# Changes to an antibody Fv modelled against a bacterial DUF1902 domain-containing protein

Target (residues given without a prefix): MLSKDIRVEAFWDEEAQVWVASSDDVPGLITEADTMEHLMKKLKILIPELLQANGLLDEPGAVDIPIHLLGQWQEVIKTKSRNG

Starting Fv (heavy chain H: and light chain L:, each numbered sequentially): VH: EVQLQESGPSLVKPSQTLSLTCSVTGDSIRILQLSWIRKFPGNKLEYMGYIFGNGAALYHPSLKSRISITRDTSKNQHYLQLSSVTTEDTATYYCANEDFYYWGEGTLVTVSA VL: DIVLTQSPATLSVTPGDSVSLSCRASQSIDDLLHWYQQKSHESPRLLIKYASTLASGIPSRFSGSGSGTDFTLSINSVETEDFGMYFCQQAQQILFTFGGGTKLEIK

Structure prediction before any mutation:
Amino acid sequence: MLSKDIRVEAFWDEEAQVWVASSDDVPGLITEADTMEHLMKKLKILIPELLQANGLLDEPGAVDIPIHLLGQWQEVIKTKSRNG
Amino acid sequence: EVQLQESGPSLVKPSQTLSLTCSVTGDSIRILQLSWIRKFPGNKLEYMGYIFGNGAALYHPSLKSRISITRDTSKNQHYLQLSSVTTEDTATYYCANEDFYYWGEGTLVTVSA
Amino acid sequence: DIVLTQSPATLSVTPGDSVSLSCRASQSIDDLLHWYQQKSHESPRLLIKYASTLASGIPSRFSGSGSGTDFTLSINSVETEDFGMYFCQQAQQILFTFGGGTKLEIK
């Protein structure tokens, strides 16, 4: 088990209609997916490989990788005028 | 949107190093990561390797001893080098983005004496 | 390595026919399978992502199904522009692998 949780932030890109994920804890991580489910599946593949490529993980499977995925969605809720 | 274009010599002699360039245009976030794929005669596709957003690379084990994937972010170019080529390396070489949504046009490289 | 076996190797059809192409994985890959079309002298074109999600700009006559080890690409009412090679690709392991392809040709 790594000593610190890996923090991944995901933002919804309205123009591209995808979640875009990045992490300060995983140098070089940037990826996108159409759903959070697919994004998590991609992250499970990419994070171990990138940590190993960066020299931050010695062997795949040697230690579990705790991650914390934070999804952010920003929107304006438009309210309807009441008829007087 | 991303546009990719491979370039390099179309003929390489055995034992030499094959060197290809992929020129990329598009969103700066989406152009840092790239895959190289080749298609052999007979329509077999082989995934060669991947470059991550920070420049680290991952290579197919069968190629690891003779492949190098690098990039120059100031030029928006990615590079493939394959050393000690043989006629079995004759293929069409492609670059493609992370999700394989965008592919280059491909460049045929023939390895022949 | 995850081996993808595509069948049939060649499928001869008349425009207007509906067809199904098979891809079988040597181990479960969940829904992490993509389908590509490649016509002569063109680059591969993504058709279906994650087994069943139609890629942007792809006609609705294409559809995908399956999960685990058995996957199907279906083309409802083949058009003349659909002839060419079709490849599946596993996306579970970053050193991705491709199936051997199915050639869709005019009868």

All structures and outcomes here are model-based predictions, and none has been tested experimentally.

## The helical face and the neighbouring strand

Changing L:threonine 53 to aspartate and L:alanine 91 to tryptophan was predicted to leave binding essentially unchanged. L:Thr53 had only brushed the target's Asp34 and His38, whereas L:Asp53 hydrogen-bonded to His38. L:Trp91 reached Lys42 as well as Ile45 but touched both lightly, making little use of its large ring. The starting sequence remained the best design so far.

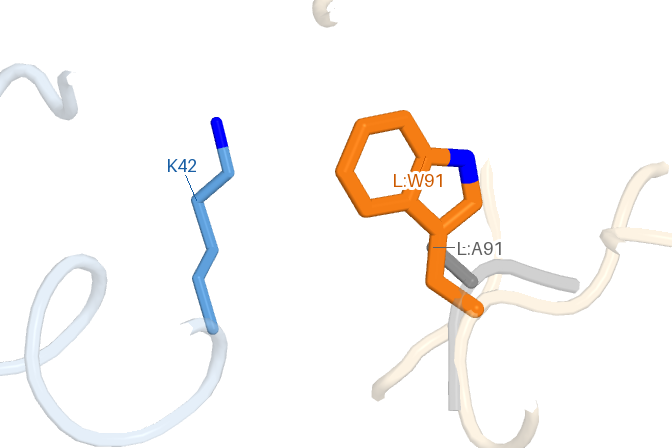
L:alanine 91 to tryptophan beside Lys42, with the old side chain gray, the new one orange and target residues blue. These views use one predicted model apiece and draw its polar contacts as dashes; a bond that most other predictions lack is treated as absent in the text.

Changing H:isoleucine 29 to leucine and H:phenylalanine 52 to leucine probably left the binder holding the target less tightly in the model. H:Leu52 still lay against Glu49 and Leu50, but H:Leu29 lost the contact with Ile30, and the backbone hydrogen bond between H:Gly53 and Gly28 disappeared. Losses along this edge of the site, with nothing gained in return, may explain the result.

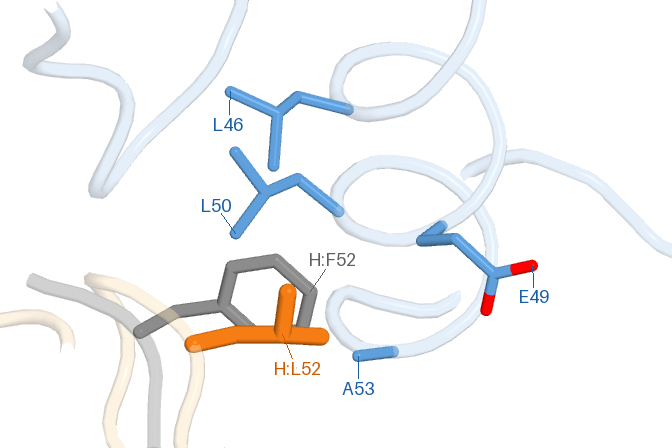
H:phenylalanine 52 to leucine near Leu46, Glu49, Leu50 and Ala53.

Between the best design so far and a mutant changing H:arginine 30 to methionine and H:glutamine 33 to arginine, the better predicted binder was the existing design. H:Arg33 took over the salt bridge to Glu32 that H:Met30 could not make, and kept glutamine's hydrogen bond to the Ile30 backbone. However, H:Gly53 lost its bond to Gly28 and H:Glu98 no longer rested against Thr31, suggesting a poorer fit along the strand.

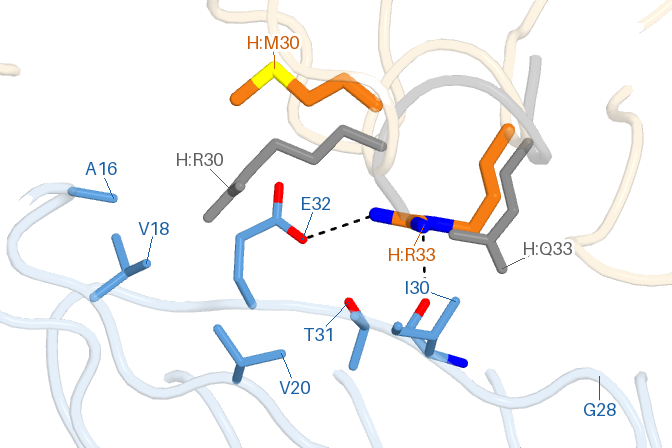
H:glutamine 33 to arginine and H:arginine 30 to methionine, with Gly28, Ile30, Thr31 and Glu32.

## The heavy-chain loops and the light-chain rim

Changing H:asparagine 54 to histidine and H:aspartate 99 to lysine sharply decreased predicted affinity. H:Asn54 had fitted against Pro27 and Gly28, hydrogen-bonding to the Pro27 backbone and to the target's Asn54. H:Asp99 had sat near the similarly charged Glu32, so lysine might have seemed suitable. The mutant could not be placed reliably on the target, leaving no contacts to explain the loss.

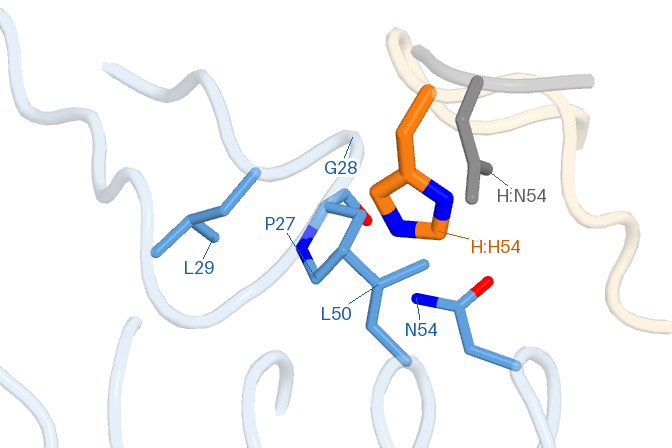
H:asparagine 54 to histidine, laid onto the earlier design's pose, near Pro27, Gly28 and Asn54.

A mutant changing H:glycine 53 to serine, H:glutamate 98 to serine, L:threonine 53 to serine and L:isoleucine 94 to threonine showed impaired binding in the model. The new hydroxyl-bearing residues hydrogen-bonded to the Gly28 backbone, Glu32, His38 and Glu49, respectively. Yet H:Glu98's salt bridge to Lys42 and bond to Thr31 were gone, as was L:Ile94's contact with Ile45. Small polar groups were apparently a poor exchange for charge pairing and nonpolar contact.

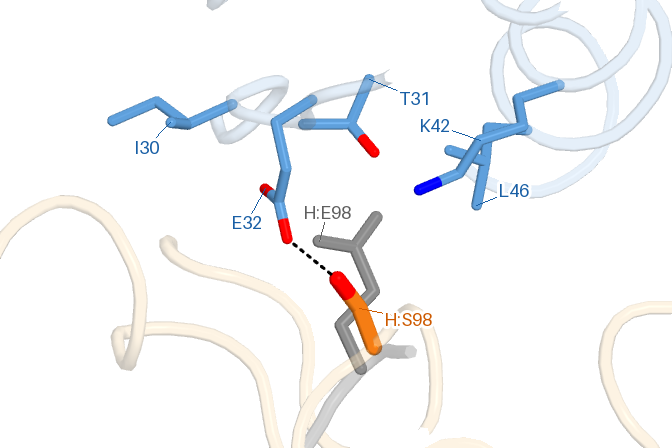
H:glutamate 98 to serine near Thr31, Glu32 and Lys42.

Changing H:aspartate 99 to phenylalanine and L:tyrosine 50 to proline weakened predicted binding. H:Phe99 removed the charge near Glu32 and leaned on Lys42, but L:Pro50 scarcely reached His38, which the tyrosine ring had covered. Either the lost aromatic contact or the lost acid near Lys42 could have contributed.

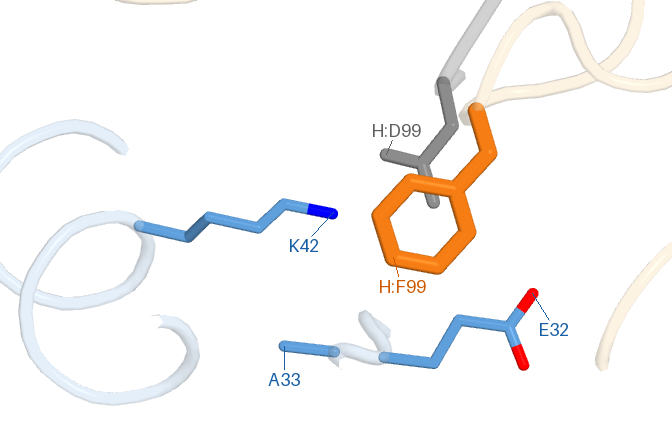
H:aspartate 99 to phenylalanine, with Glu32, Ala33 and Lys42.

Changing H:isoleucine 29 to threonine, H:aspartate 99 to tyrosine, L:leucine 32 to methionine and L:isoleucine 94 to valine probably loosened modelled binding. H:Tyr99 lay against Lys42, L:Met32 preserved the contact with Lys41, and H:Leu58 newly met Glu49. H:Thr29 lost Ile30, while the shorter L:Val94 kept Glu49 but lost Ile45. Reduced coverage of this hydrophobic helix residue was one plausible cost.

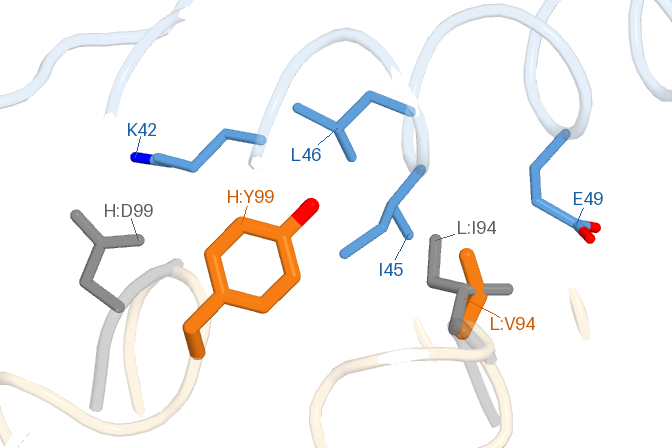
H:aspartate 99 to tyrosine and L:isoleucine 94 to valine, with the old binder laid onto the new pose, near Lys42, Ile45 and Glu49.

When a mutant changing L:aspartate 31 to glutamate and L:threonine 53 to isoleucine was compared with the best design so far, the prediction favored the existing design. L:Glu31 retained the salt bridge to Lys41 but not aspartate's hydrogen bond to His38. L:Ile53 lost threonine's faint contacts with Asp34 and His38. Both changes thus withdrew from His38, which may account for the decline.

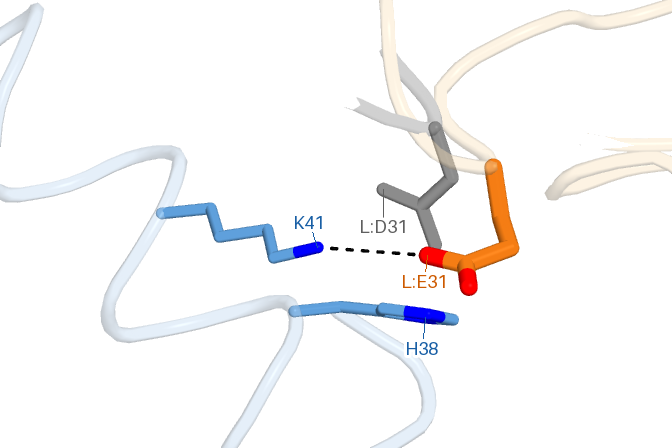
L:aspartate 31 to glutamate beside His38 and Lys41.

## Around Gly28, Ile30 and Leu46

Changing H:isoleucine 29 to threonine and H:glycine 53 to alanine increased predicted affinity. Neither new residue gripped the target: H:Thr29 made no lasting contact, and H:Ala53 grazed Gly28 and Ile30 without glycine's backbone hydrogen bond. H:Gln33 also eased away from Ile30, and H:Asn54 from Pro27. However, H:Leu32 settled along Ile30, Thr31 and Glu32, so the benefit may have come indirectly, from reseating the loops. This mutant became the best design so far.

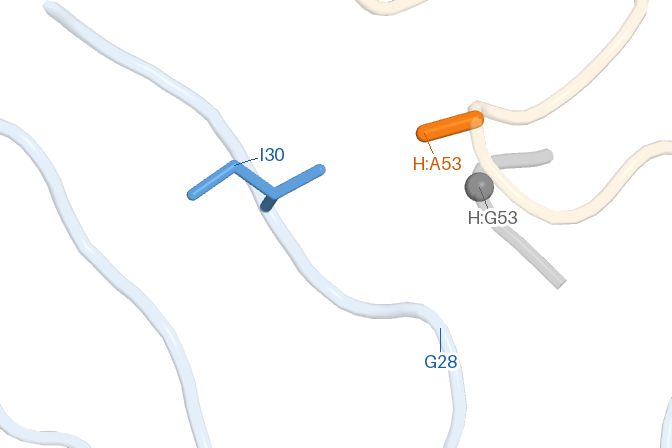
H:glycine 53 to alanine beside Gly28 and Ile30.

A mutant changing H:leucine 32 to asparagine, H:phenylalanine 52 to tryptophan, H:alanine 56 to valine and H:aspartate 99 to glycine was severely impaired in predicted binding. H:Asn32 kept only Ile30 of leucine's partners, H:Trp52 kept Leu46 and Leu50 but lost Glu49, and H:Val56 merely skimmed the helix. H:Gly99 abolished a salt bridge that aspartate now made with Lys42, and H:Tyr50 left Leu46. These scattered losses evidently outweighed gains such as a salt bridge between L:Asp30 and Lys41.

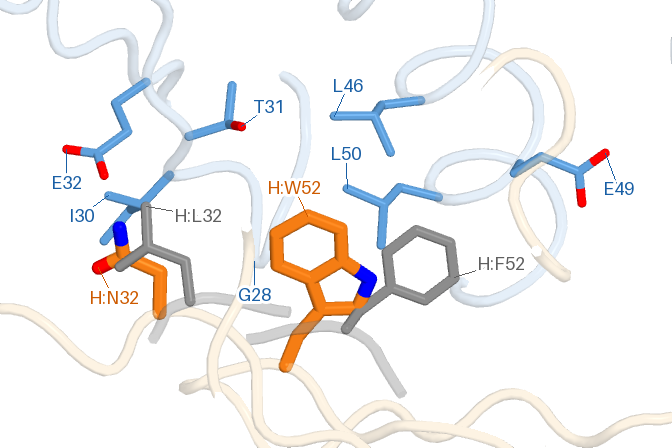
H:phenylalanine 52 to tryptophan and H:leucine 32 to asparagine, with Ile30, Thr31, Glu32, Leu46, Glu49 and Leu50.

Changing H:tyrosine 50 to serine and L:isoleucine 94 to glutamate greatly weakened predicted binding. H:Ser50 could not reach Leu46 as the ring had. L:Glu94 gave up isoleucine's contacts with Ile45 and Leu46 and brought a negative charge next to Glu49. H:Gln33 also lost its bond to the Ile30 backbone. Uncovering a hydrophobic patch while adding repulsion was the likely problem.

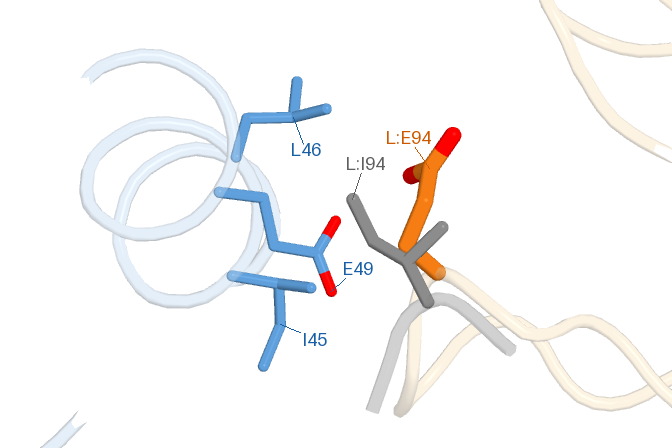
L:isoleucine 94 to glutamate near Ile45, Leu46 and Glu49.

## Along the helix from Lys41 to Ala53

Changing H:alanine 56 to leucine and L:leucine 32 to tyrosine probably tightened binding in the model. H:Leu56 rested against Ala53, which alanine had hardly reached. L:Tyr32 kept the contact with Lys41, extended it to Ile45 and hydrogen-bonded to the Lys41 backbone, a fitting use of a ring tipped with a hydroxyl. Although H:Asn54 lost its bond to the target's Asn54, both changes were carried forward in the new best design so far.

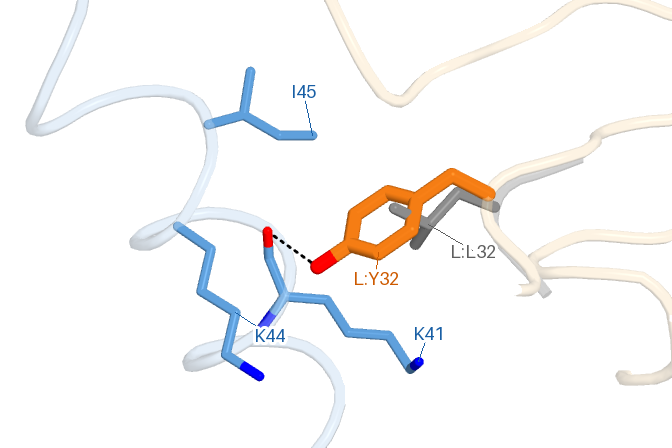
L:leucine 32 to tyrosine, with Lys41, Lys44 and Ile45.

Of a mutant changing L:tyrosine 32 to arginine and L:tyrosine 50 to phenylalanine and the best design so far, the latter was the better predicted binder. L:Phe50 still covered His38 and Lys41. L:Arg32 kept the backbone hydrogen bond and Ile45 but no longer lay along Lys41, perhaps because positive charge suited this lysine-rich surface poorly. H:Asn54 regained hydrogen bonds, but H:Tyr50 and H:Phe52 both left Leu46.

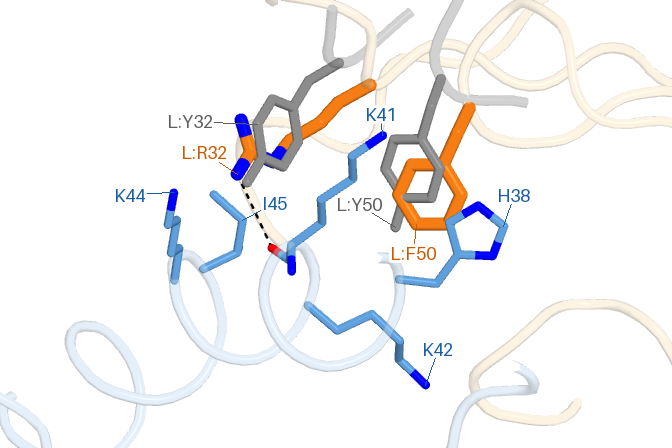
L:tyrosine 32 to arginine and L:tyrosine 50 to phenylalanine, with His38, Lys41, Lys42, Lys44 and Ile45.

Changing H:leucine 56 to alanine and L:tyrosine 32 to alanine decreased predicted affinity. H:Ala56 again only brushed Ala53, and L:Ala32 lost all of tyrosine's interactions with Lys41 and Ile45. This supported the value of reaching the helix with larger side chains, without showing which position mattered more.

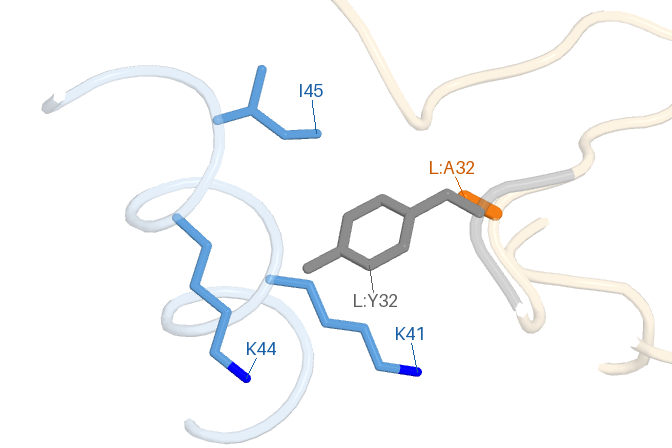
L:tyrosine 32 to alanine near Lys41, Lys44 and Ile45.

## The acidic edge and the hydrophobic patch

A mutant changing H:arginine 30 to glutamine and H:alanine 53 to isoleucine had impaired predicted binding. H:Gln30 lost the salt bridge and just grazed Glu32. H:Ile53 pressed against Gly28 and Ile30, and L:Thr53 met His38, but H:Tyr50 and H:Phe52 both lost Leu46. The branched side chain may have displaced its loop from the helix.

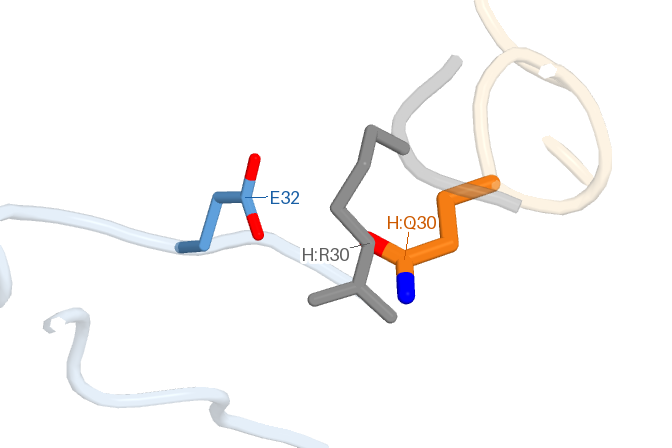
H:arginine 30 to glutamine beside Glu32, with the old binder laid onto the new pose.

Changing H:arginine 30 to lysine and H:tyrosine 50 to phenylalanine left predicted binding about the same, and neither change was kept. H:Lys30 made no persistent contact, H:Phe50 touched Leu46 only lightly, and H:Leu32 left Ile30 and Thr31, while H:Asn54 regained its bond to the Pro27 backbone. The contacts did not readily explain this tolerance, which suggested that the salt bridge to Glu32 was dispensable.

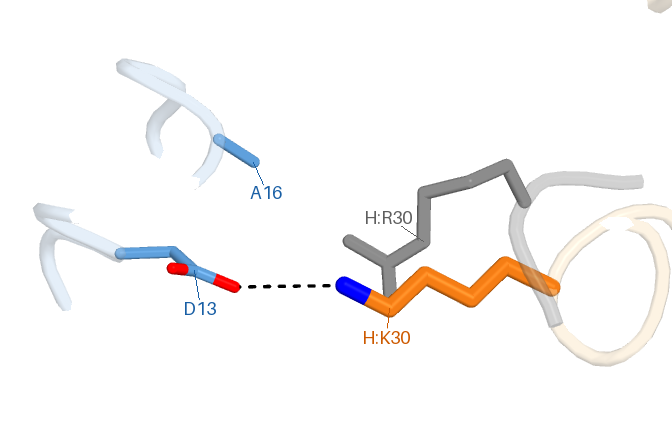
H:arginine 30 to lysine, with the old binder laid onto the new pose, near Asp13 and Ala16.

Changing H:isoleucine 31 to tyrosine, L:alanine 91 to tryptophan, L:glutamine 92 to lysine and L:isoleucine 94 to leucine probably left the binder holding the target more tightly in the model. L:Trp91 now lay against Lys42, Ile45 and Leu46. L:Leu94 added Leu46 to its contacts with Ile45 and Glu49, and its backbone hydrogen-bonded to Glu49. H:Tyr31 lightly touched Ile30 and Glu32, and L:Lys92 likewise Ile45 and Glu49. H:Leu32 lost Ile30 and Thr31, and H:Tyr50 lost Leu46.

Fuller light-chain coverage of the hydrophobic patch seemed the likeliest benefit, though no change was isolated. Tryptophan had achieved little here in the first mutant, so its fit apparently depended on its surroundings. All four changes were kept.

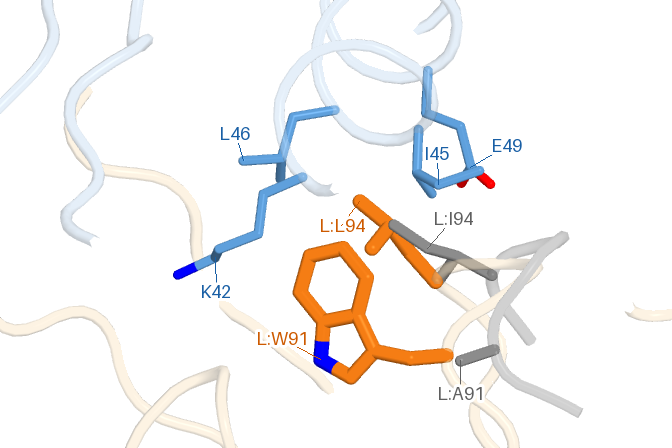
L:isoleucine 94 to leucine and L:alanine 91 to tryptophan, with Lys42, Ile45, Leu46 and Glu49.

## The resulting interface

That mutant was the best overall, with a confidently modelled interface and far better predicted binding than the start. It carried H:Thr29, H:Tyr31, H:Ala53, H:Leu56, L:Tyr32, L:Trp91, L:Lys92 and L:Leu94.

Final Fv: VH: EVQLQESGPSLVKPSQTLSLTCSVTGDSTRYLQLSWIRKFPGNKLEYMGYIFANGLALYHPSLKSRISITRDTSKNQHYLQLSSVTTEDTATYYCANEDFYYWGEGTLVTVSA VL: DIVLTQSPATLSVTPGDSVSLSCRASQSIDDYLHWYQQKSHESPRLLIKYASTLASGIPSRFSGSGSGTDFTLSINSVETEDFGMYFCQQWKQLLFTFGGGTKLEIK

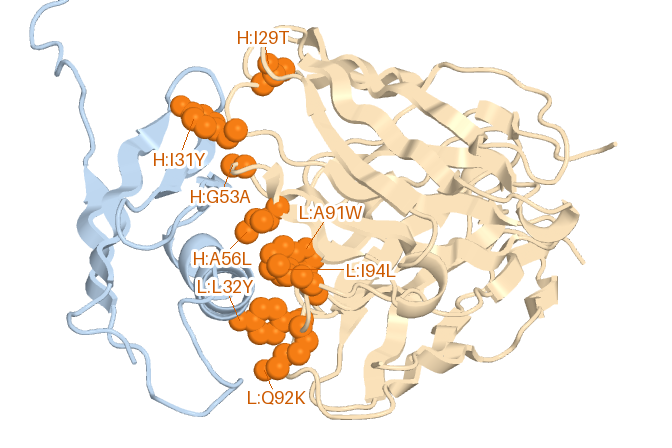
The final complex, with the target pale blue, the binder pale orange and side chains that differ from the start as orange spheres.

The predictions favored broad nonpolar coverage of the target's helical face: large hydrophobic side chains at L:91 and L:94 over Ile45 and Leu46, phenylalanine at H:52 against Leu50, and leucine at H:56 against Ala53 and Asn54. Aromatic rings suited L:32 and L:50 around His38 and Lys41, with L:Tyr32 also bonding to the backbone.

They also favored acids opposite the lysines, with L:Asp31 pairing with Lys41, and H:Glu98 and H:Asp99 with Lys42. Along the loop and strand, the preferred design had a small H:Ala53 at Gly28, H:Asn54 hydrogen-bonded to Asn54, and H:Gln33 bonded to the Ile30 backbone. Its peripheral salt bridges, H:Arg30 to Asp13 and L:Lys49 to Asp34, were of uncertain importance.

As far as combined changes could show, the predictions argued against an acid at L:94 beside Glu49, positive charge at L:32 or H:99, removing the acids facing Lys42, and shrinking the side chains that cover the helix. Extra hydrogen bonds alone did not make up for such losses.